Scientist: How does a nanobody grip a site made mostly of β-strands, where small hydrophobic patches lie among charged side chains that are costly to strip of water?

The target is the bacterial medium/long-chain acyl-CoA thioesterase YigI: MSLTDDFKWVMNAPFLKLLGLEAVGVESGKVVSRLTVREDHHQQNGYVHAGVVGTMADHTAGAASATVMAEGFMPLTIEFKVNLLRPAVGRALVCEAKVLKAGKAVTVAESEVFAEDDNGEHKLVAKATVTLAVVPRR

The starting nanobody, our first working design, is: QVQLQESGGGLVQAGGSLRLSCAVSGITVDDINSYWYRQAPGKQRELVAIILRLGFTLYADSAKGRFTISRDNTKNTVYLQMDNLKPEDTAVYYCNAQRGLDDYWGQGTQVTVSS

In silico complex, binder last:
Amino acid sequence: MSLTDDFKWVMNAPFLKLLGLEAVGVESGKVVSRLTVREDHHQQNGYVHAGVVGTMADHTAGAASATVMAEGFMPLTIEFKVNLLRPAVGRALVCEAKVLKAGKAVTVAESEVFAEDDNGEHKLVAKATVTLAVVPRR
Amino acid sequence: QVQLQESGGGLVQAGGSLRLSCAVSGITVDDINSYWYRQAPGKQRELVAIILRLGFTLYADSAKGRFTISRDNTKNTVYLQMDNLKPEDTAVYYCNAQRGLDDYWGQGTQVTVSS
Repeated sequence: MSLTDDFKWVMNAPFLKLLGLEAVGVESGKVVSRLTVREDHHQQNGYVHAGVVGTMADHTAGAASATVMAEGFMPLTIEFKVNLLRPAVGRALVCEAKVLKAGKAVTVAESEVFAEDDNGEHKLVAKATVTLAVVPRR
Repeated sequence: QVQLQESGGGLVQAGGSLRLSCAVSGITVDDINSYWYRQAPGKQRELVAIILRLGFTLYADSAKGRFTISRDNTKNTVYLQMDNLKPEDTAVYYCNAQRGLDDYWGQGTQVTVSS
């Protein structure tokens, strides 16, 4: 049904505005995000920096987790592991995240990050598993 | 073995409609990201539409409002409904599927829109 205030809070983070990360699809337990690649996202060799990819994977999973949490609760990342499977090269990144397990204290989610080339072709560049605490929002 | 087979192309007058089908075998359509691309003579292949494994749809600007991607899990098929067709839509249309690192392509189906 409707997005909660907790989801809107998660997506309103200043760091996401810095990166240009936006949600482009939201359903209960599922979020798709997109980031248009800019020059200042690159590392020294011209690939999108692993930190950008990692932030995208973590935050999109957190956003997906927020959609299944009770009102007044927020996700707080405990840990995540990102496997960087290909160099991230392209005009945009797209991340698909879904909740795997929504527990009372802990939610587990996964993310897959794709790079989109100039022709619109997608290549999987990263996969992450994210563990999030379910904590009250102040 | 995973195979993708496109069908539904043909000749149509401007303003008309076509529905392309991509029959998928060897995997289920809800386990893959599915894409439609097109390539006109002398041009690079370009994205038209995406239906993600999780069910979300995304469209290229040229397709928005005119084309609709969908899938039918019972028939294990991905569709592209193309409405209000224009001569600029003339191209070979390709179905593409991705599962993890694996990438699968169909053979293409010709769409020709006469003015």

Colleague: Structures and outcomes here are computed, not measured, with each effect on binding reflecting how a predicted interface is rated.

Scientist: What do R53N and F56R in CDR2 do, with G100M in CDR3?

Colleague: The predicted effect is strongly negative. Originally, R53 forms salt bridges with target E110 and E112, F56 covers target G25, V26, E27, K30 and V32, and G100 grazes target L124. The variant has no reliable pose, so lost charge pairing and packing are only plausible causes.

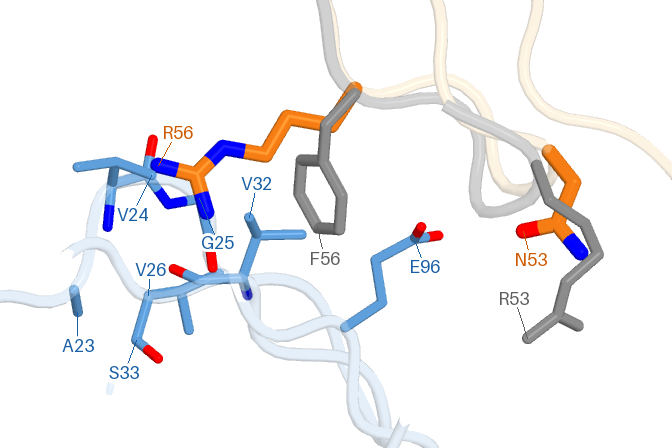
F56R and R53N overlaid on the earlier pose near target V26, V32 and E96, with old side chains gray, new ones orange and target residues blue. The close-ups each come from a single predicted structure, whose polar contacts are dashed; some don't hold up in repeat predictions, and the text doesn't count them.

Scientist: And D103T in CDR3?

Colleague: It ranks far higher and becomes the working design. D103's salt bridge to target K123 disappears, and threonine makes no lasting contact, while binder F56 gains packing against target V31. These contacts don't readily explain so large a gain.

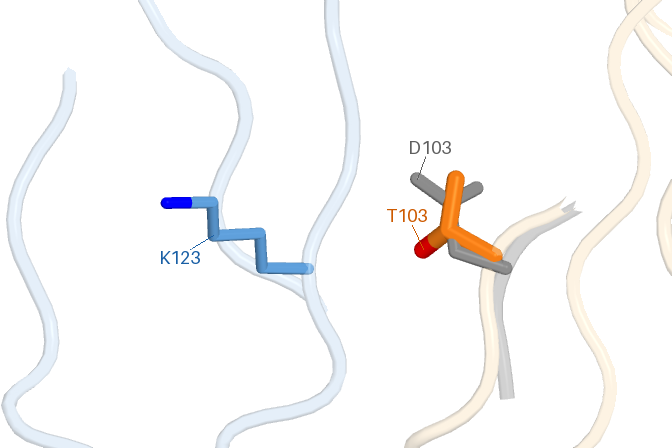
D103T beside target K123.

Scientist: How about N33T in CDR1 with Q98R in CDR3?

Colleague: That ranks much lower. In the working design, N33 only brushes target E96 and F114, while Q98 lies against target H122 and hydrogen-bonds to its backbone. Arginine might be unwelcome near target K123, but the variant's placement is uncertain.

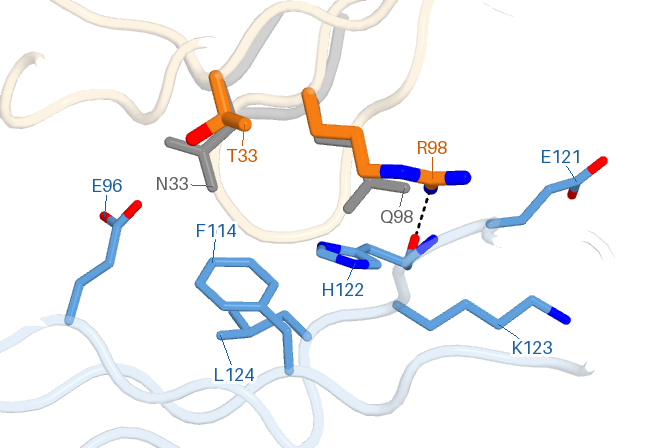
Q98R and N33T near target E96, F114, H122 and K123.

Scientist: What follows from R53K and L58Y in CDR2, plus Q98L?

Colleague: The predicted effect is positive, and all three carry forward. K53 keeps the salt bridge to target E112 without arginine's close approach to the positively charged target K98. Where L58 hardly reached target V24, Y58 rests on it and hydrogen-bonds to its backbone. L98 gives up a hydrogen bond but packs against the rings of target F114 and H122. Any of these could contribute.

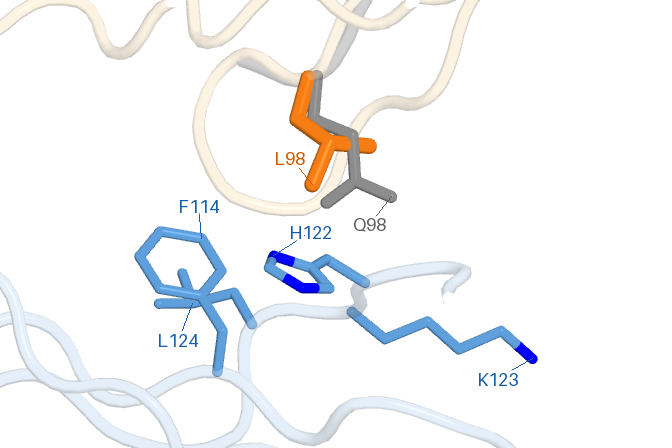
Q98L beside target F114 and H122.

Scientist: The next step combines Y35F in CDR1, L54I in CDR2 and L98F.

Colleague: It ranks far lower, with no dependable pose. Phenylalanine lacks the hydroxyl that lets Y35 hydrogen-bond to target H122. The other mutations reshape leucines that fit against target K30, E96 and K98 (binder L54) and target F114 and H122 (binder L98). Even conservative changes may spoil such a fit.

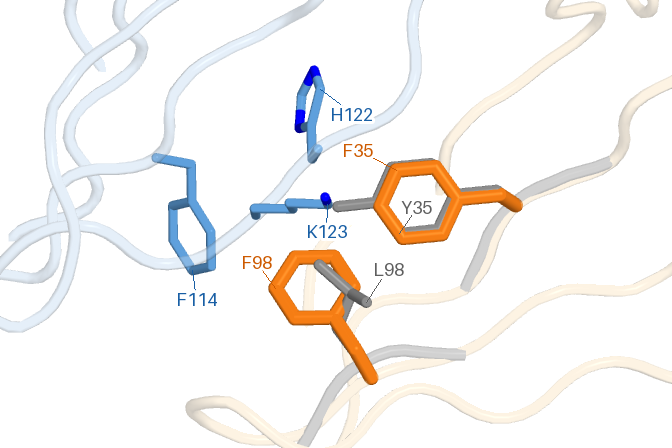
L98F and Y35F overlaid on the earlier pose near target F114 and H122.

Scientist: What about L52W, F56W and Y58M, all in CDR2?

Colleague: Their predicted effect is strongly negative. L52 and F56 both touch target V32, so two tryptophans might crowd each other, and methionine cannot reproduce Y58's hydrogen bond. The new contacts can't be assigned with confidence.

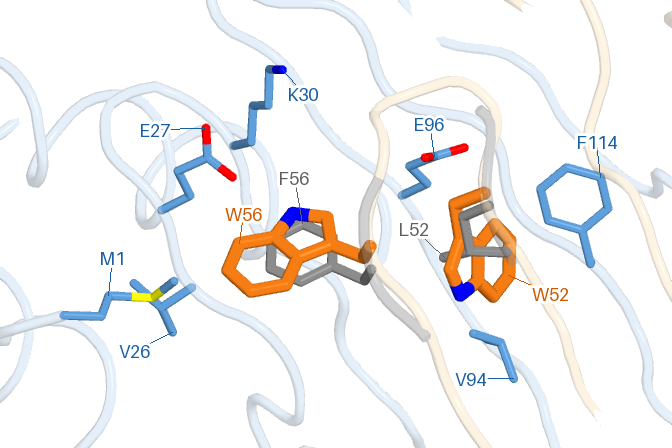
F56W and L52W near target V26, E27, V94 and E96.

Scientist: And L52H with G100D and L101I in CDR3?

Colleague: This ranks much lower and finds no convincing pose. Histidine brings polarity to the contact with target V32, and aspartate restricts a flexible glycine position. Isoleucine may disturb L101's packing against target L85 and L124 and its backbone hydrogen bond to target R86.

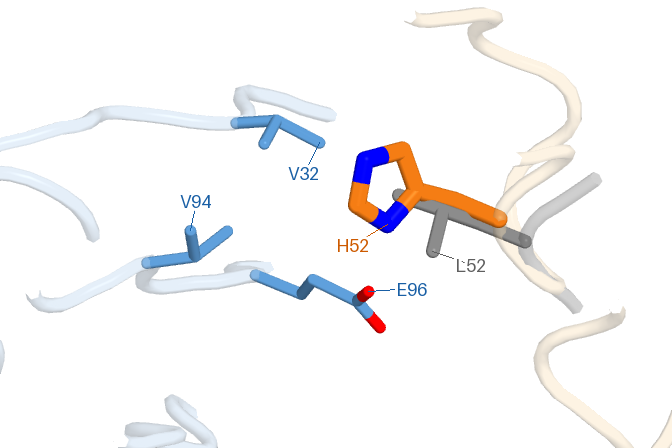
L52H beside target V32, V94 and E96.

Scientist: How does Y35D fare with F56W?

Colleague: The pair ranks far lower, and its placement is unresolved. Aspartate removes the ring lying against target H122, while tryptophan may be too large for F56's place over target G25 to E27.

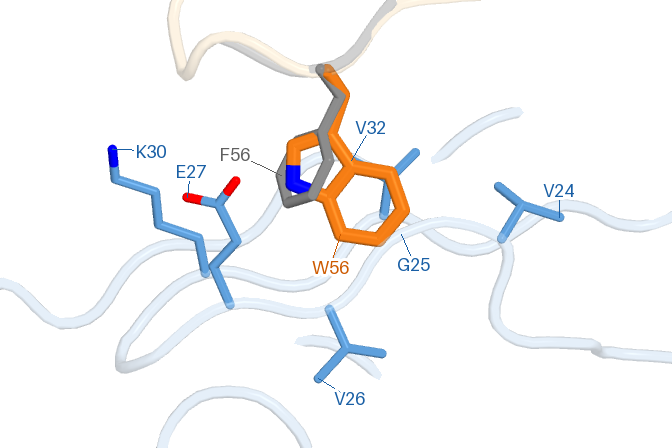
F56W overlaid on the earlier pose near target G25, E27 and V32.

Scientist: Take Y35N, L52R and L54G together.

Colleague: The predicted effect is large and negative. The pose shifts, and R52 forms a salt bridge with target E96 and a hydrogen bond with target H122, but leaves target V32. N35 has no stable contact, and G54 keeps only the backbone hydrogen bond to target K30. Binder N33 and Y37 also lose hydrogen bonds. The new contacts apparently don't repay these losses.

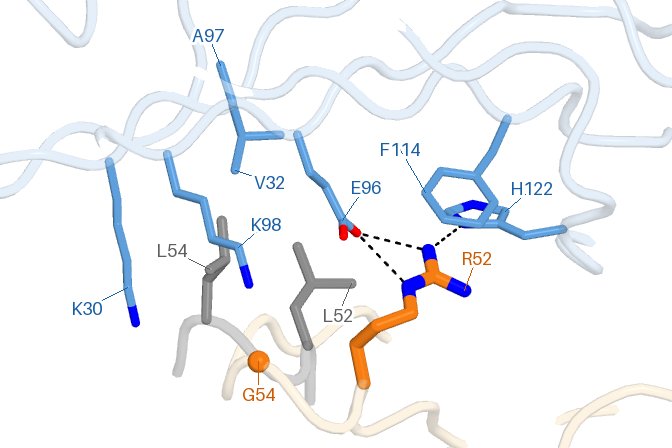
L52R and L54G near target K30, E96 and H122.

Scientist: What if L54G comes with Y58H?

Colleague: That also ranks much lower, without a trustworthy pose. Glycine removes the side chain lying against target K30, E96 and K98, and histidine may be too short to replace tyrosine at target V24.

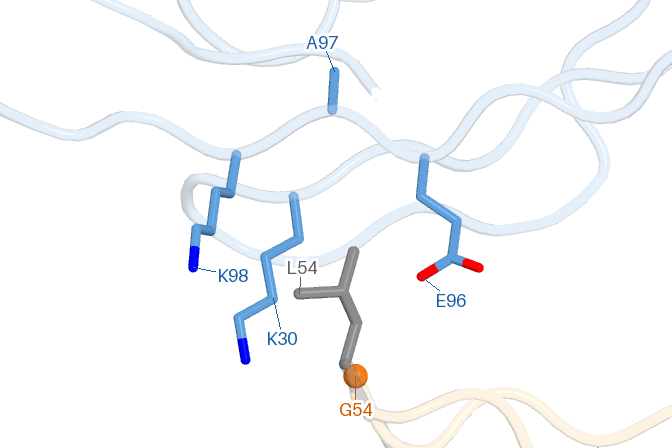
L54G beside target K30, E96 and K98.

Scientist: And N33G with Y58I?

Colleague: Here the predicted effect is negative. In the working design, N33 hydrogen-bonds to target E96 and Y58 to the backbone of target V24. Neither replacement holds a contact, which probably outweighs small gains elsewhere.

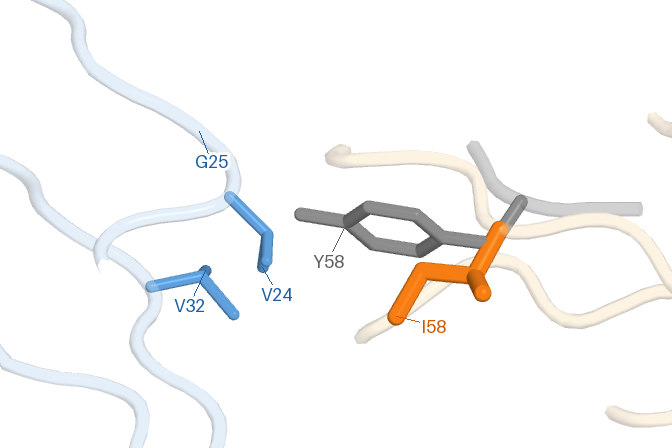
Y58I near target V24, G25 and V32.

Scientist: What comes of F56M, L98F and G100K?

Colleague: The variant ranks far lower and can't be placed reliably. A flexible chain replaces F56's flat ring, while bulk is added near target F114 and H122, and charge near target L124. Their effects can't be separated.

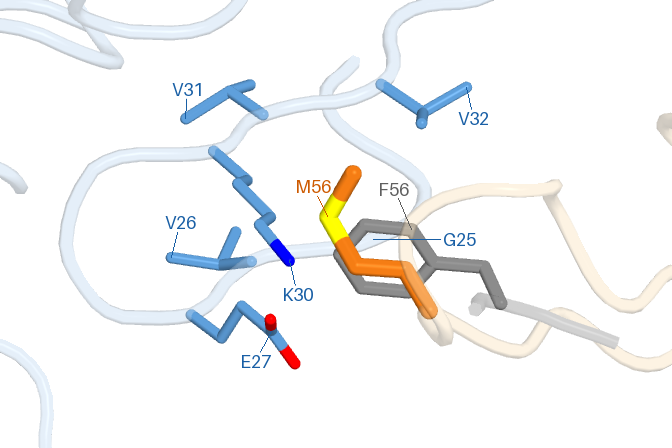
F56M near target G25, E27, K30 and V32.

Scientist: What does F56R do alone?

Colleague: Its predicted effect is strongly negative. This mutation suffices to leave the pose uncertain. Although target E27 offers a possible charge partner, the surface around target G25 and V32 seems to suit a compact, nonpolar ring.

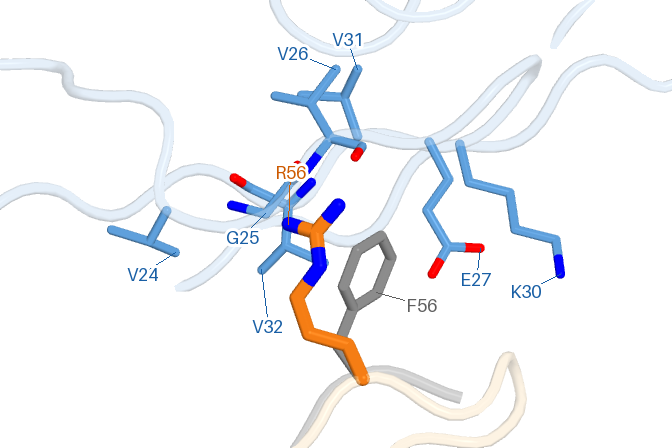
F56R overlaid on the earlier pose near target G25, E27 and V32.

Scientist: How about I32A in CDR1 with L52F?

Colleague: It ranks higher, and both mutations join the working design. F52 retains leucine's contacts with target V32 and E96 and adds target V94. Binder F56 regains target V31, and Y58 moves its hydrogen bond to target R34, though L54 loses its backbone bond to target K30. Binder position 32 has no persistent contact before or after. Broader hydrophobic packing is a plausible cause, but alanine could help indirectly.

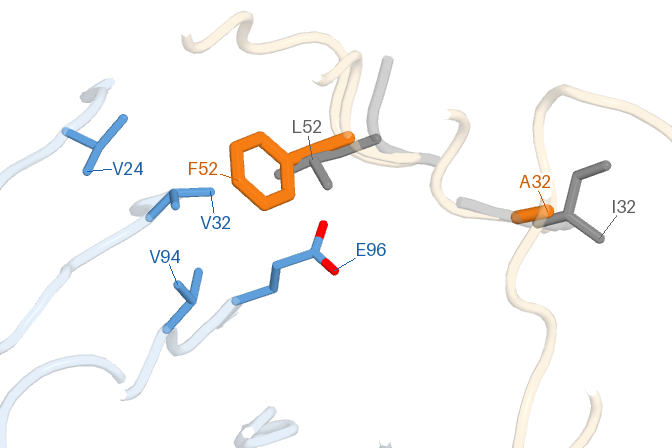
L52F and I32A with target V32, V94 and E96.

Scientist: And N33F with Y35L?

Colleague: They rank much lower, with no clear pose. Neither nonpolar side chain can supply the former hydrogen bonds to target E96 and H122, which may explain the drop.

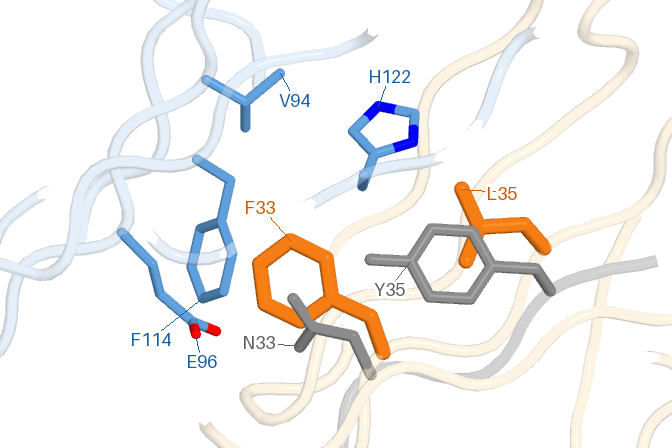
N33F and Y35L near target E96, F114 and H122.

Scientist: What happens in the step with Y58G, L98Y and G100A?

Colleague: The predicted effect is strongly negative. Y98 keeps leucine's packing partners and adds hydrogen bonds to target R86 and the L124 backbone, while A100 still only skims target L124. However, G58 loses target V24 and R34, binder R45 loses its salt bridge to target E121, and binder L101 leaves target L85. Those losses appear to dominate.

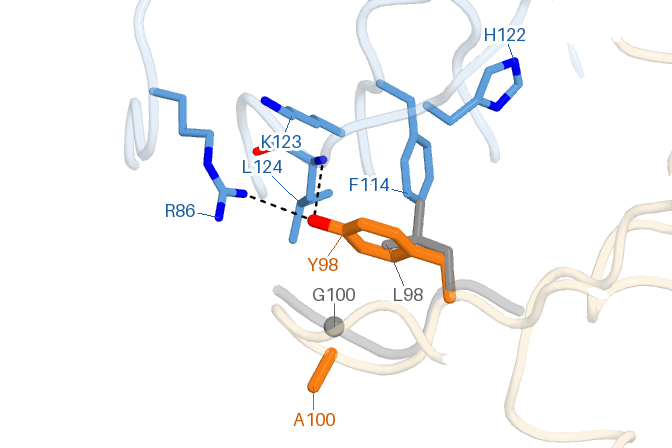
L98Y and G100A near target R86, F114, H122 and L124.

Scientist: Which design ranks highest overall?

Colleague: The one carrying I32A, L52F, R53K, L58Y, Q98L and D103T, which ranks far above the start and has a confidently predicted interface: QVQLQESGGGLVQAGGSLRLSCAVSGITVDDANSYWYRQAPGKQRELVAIIFKLGFTYYADSAKGRFTISRDNTKNTVYLQMDNLKPEDTAVYYCNALRGLDTYWGQGTQVTVSS

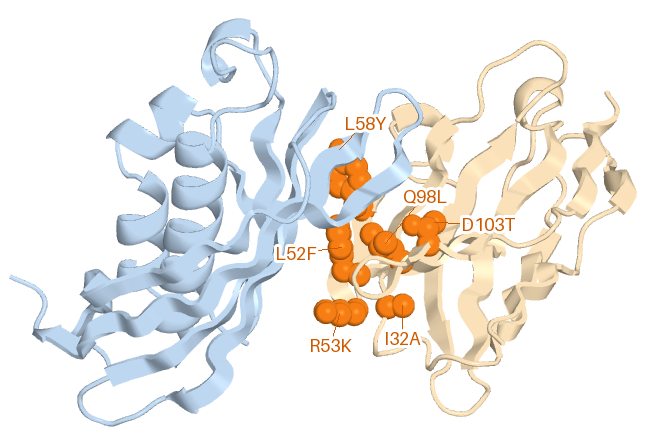
The final complex, with the target pale blue, the binder pale orange and side chains that differ from the start as orange spheres.

Scientist: So what does this target want from a binder?

Colleague: The predictions favor an aromatic CDR2 across the strands: F52 on target V32 and V94, F56 over target G25 to E27, and Y58 against target V24 and R34. They favor leucines at binder positions 54, 98 and 101, lying against target K30, F114 and L124 respectively.

Polar contacts complete the modelled fit: binder N33 with target E96, Y35 with target H122, and K53 with target E112. Framework residues Y37, R45, L47 and W105 hold target N119 to E121, though no mutation tests them.

The clearest preferences, from single mutations, are threonine over aspartate at binder position 103 and phenylalanine over arginine at 56. More tentatively, since these changes come in groups, the predictions disfavor replacing Y35, shrinking L54 or Y58, enlarging L98, and putting tryptophan at 52 or 56 or a polar side chain at 52.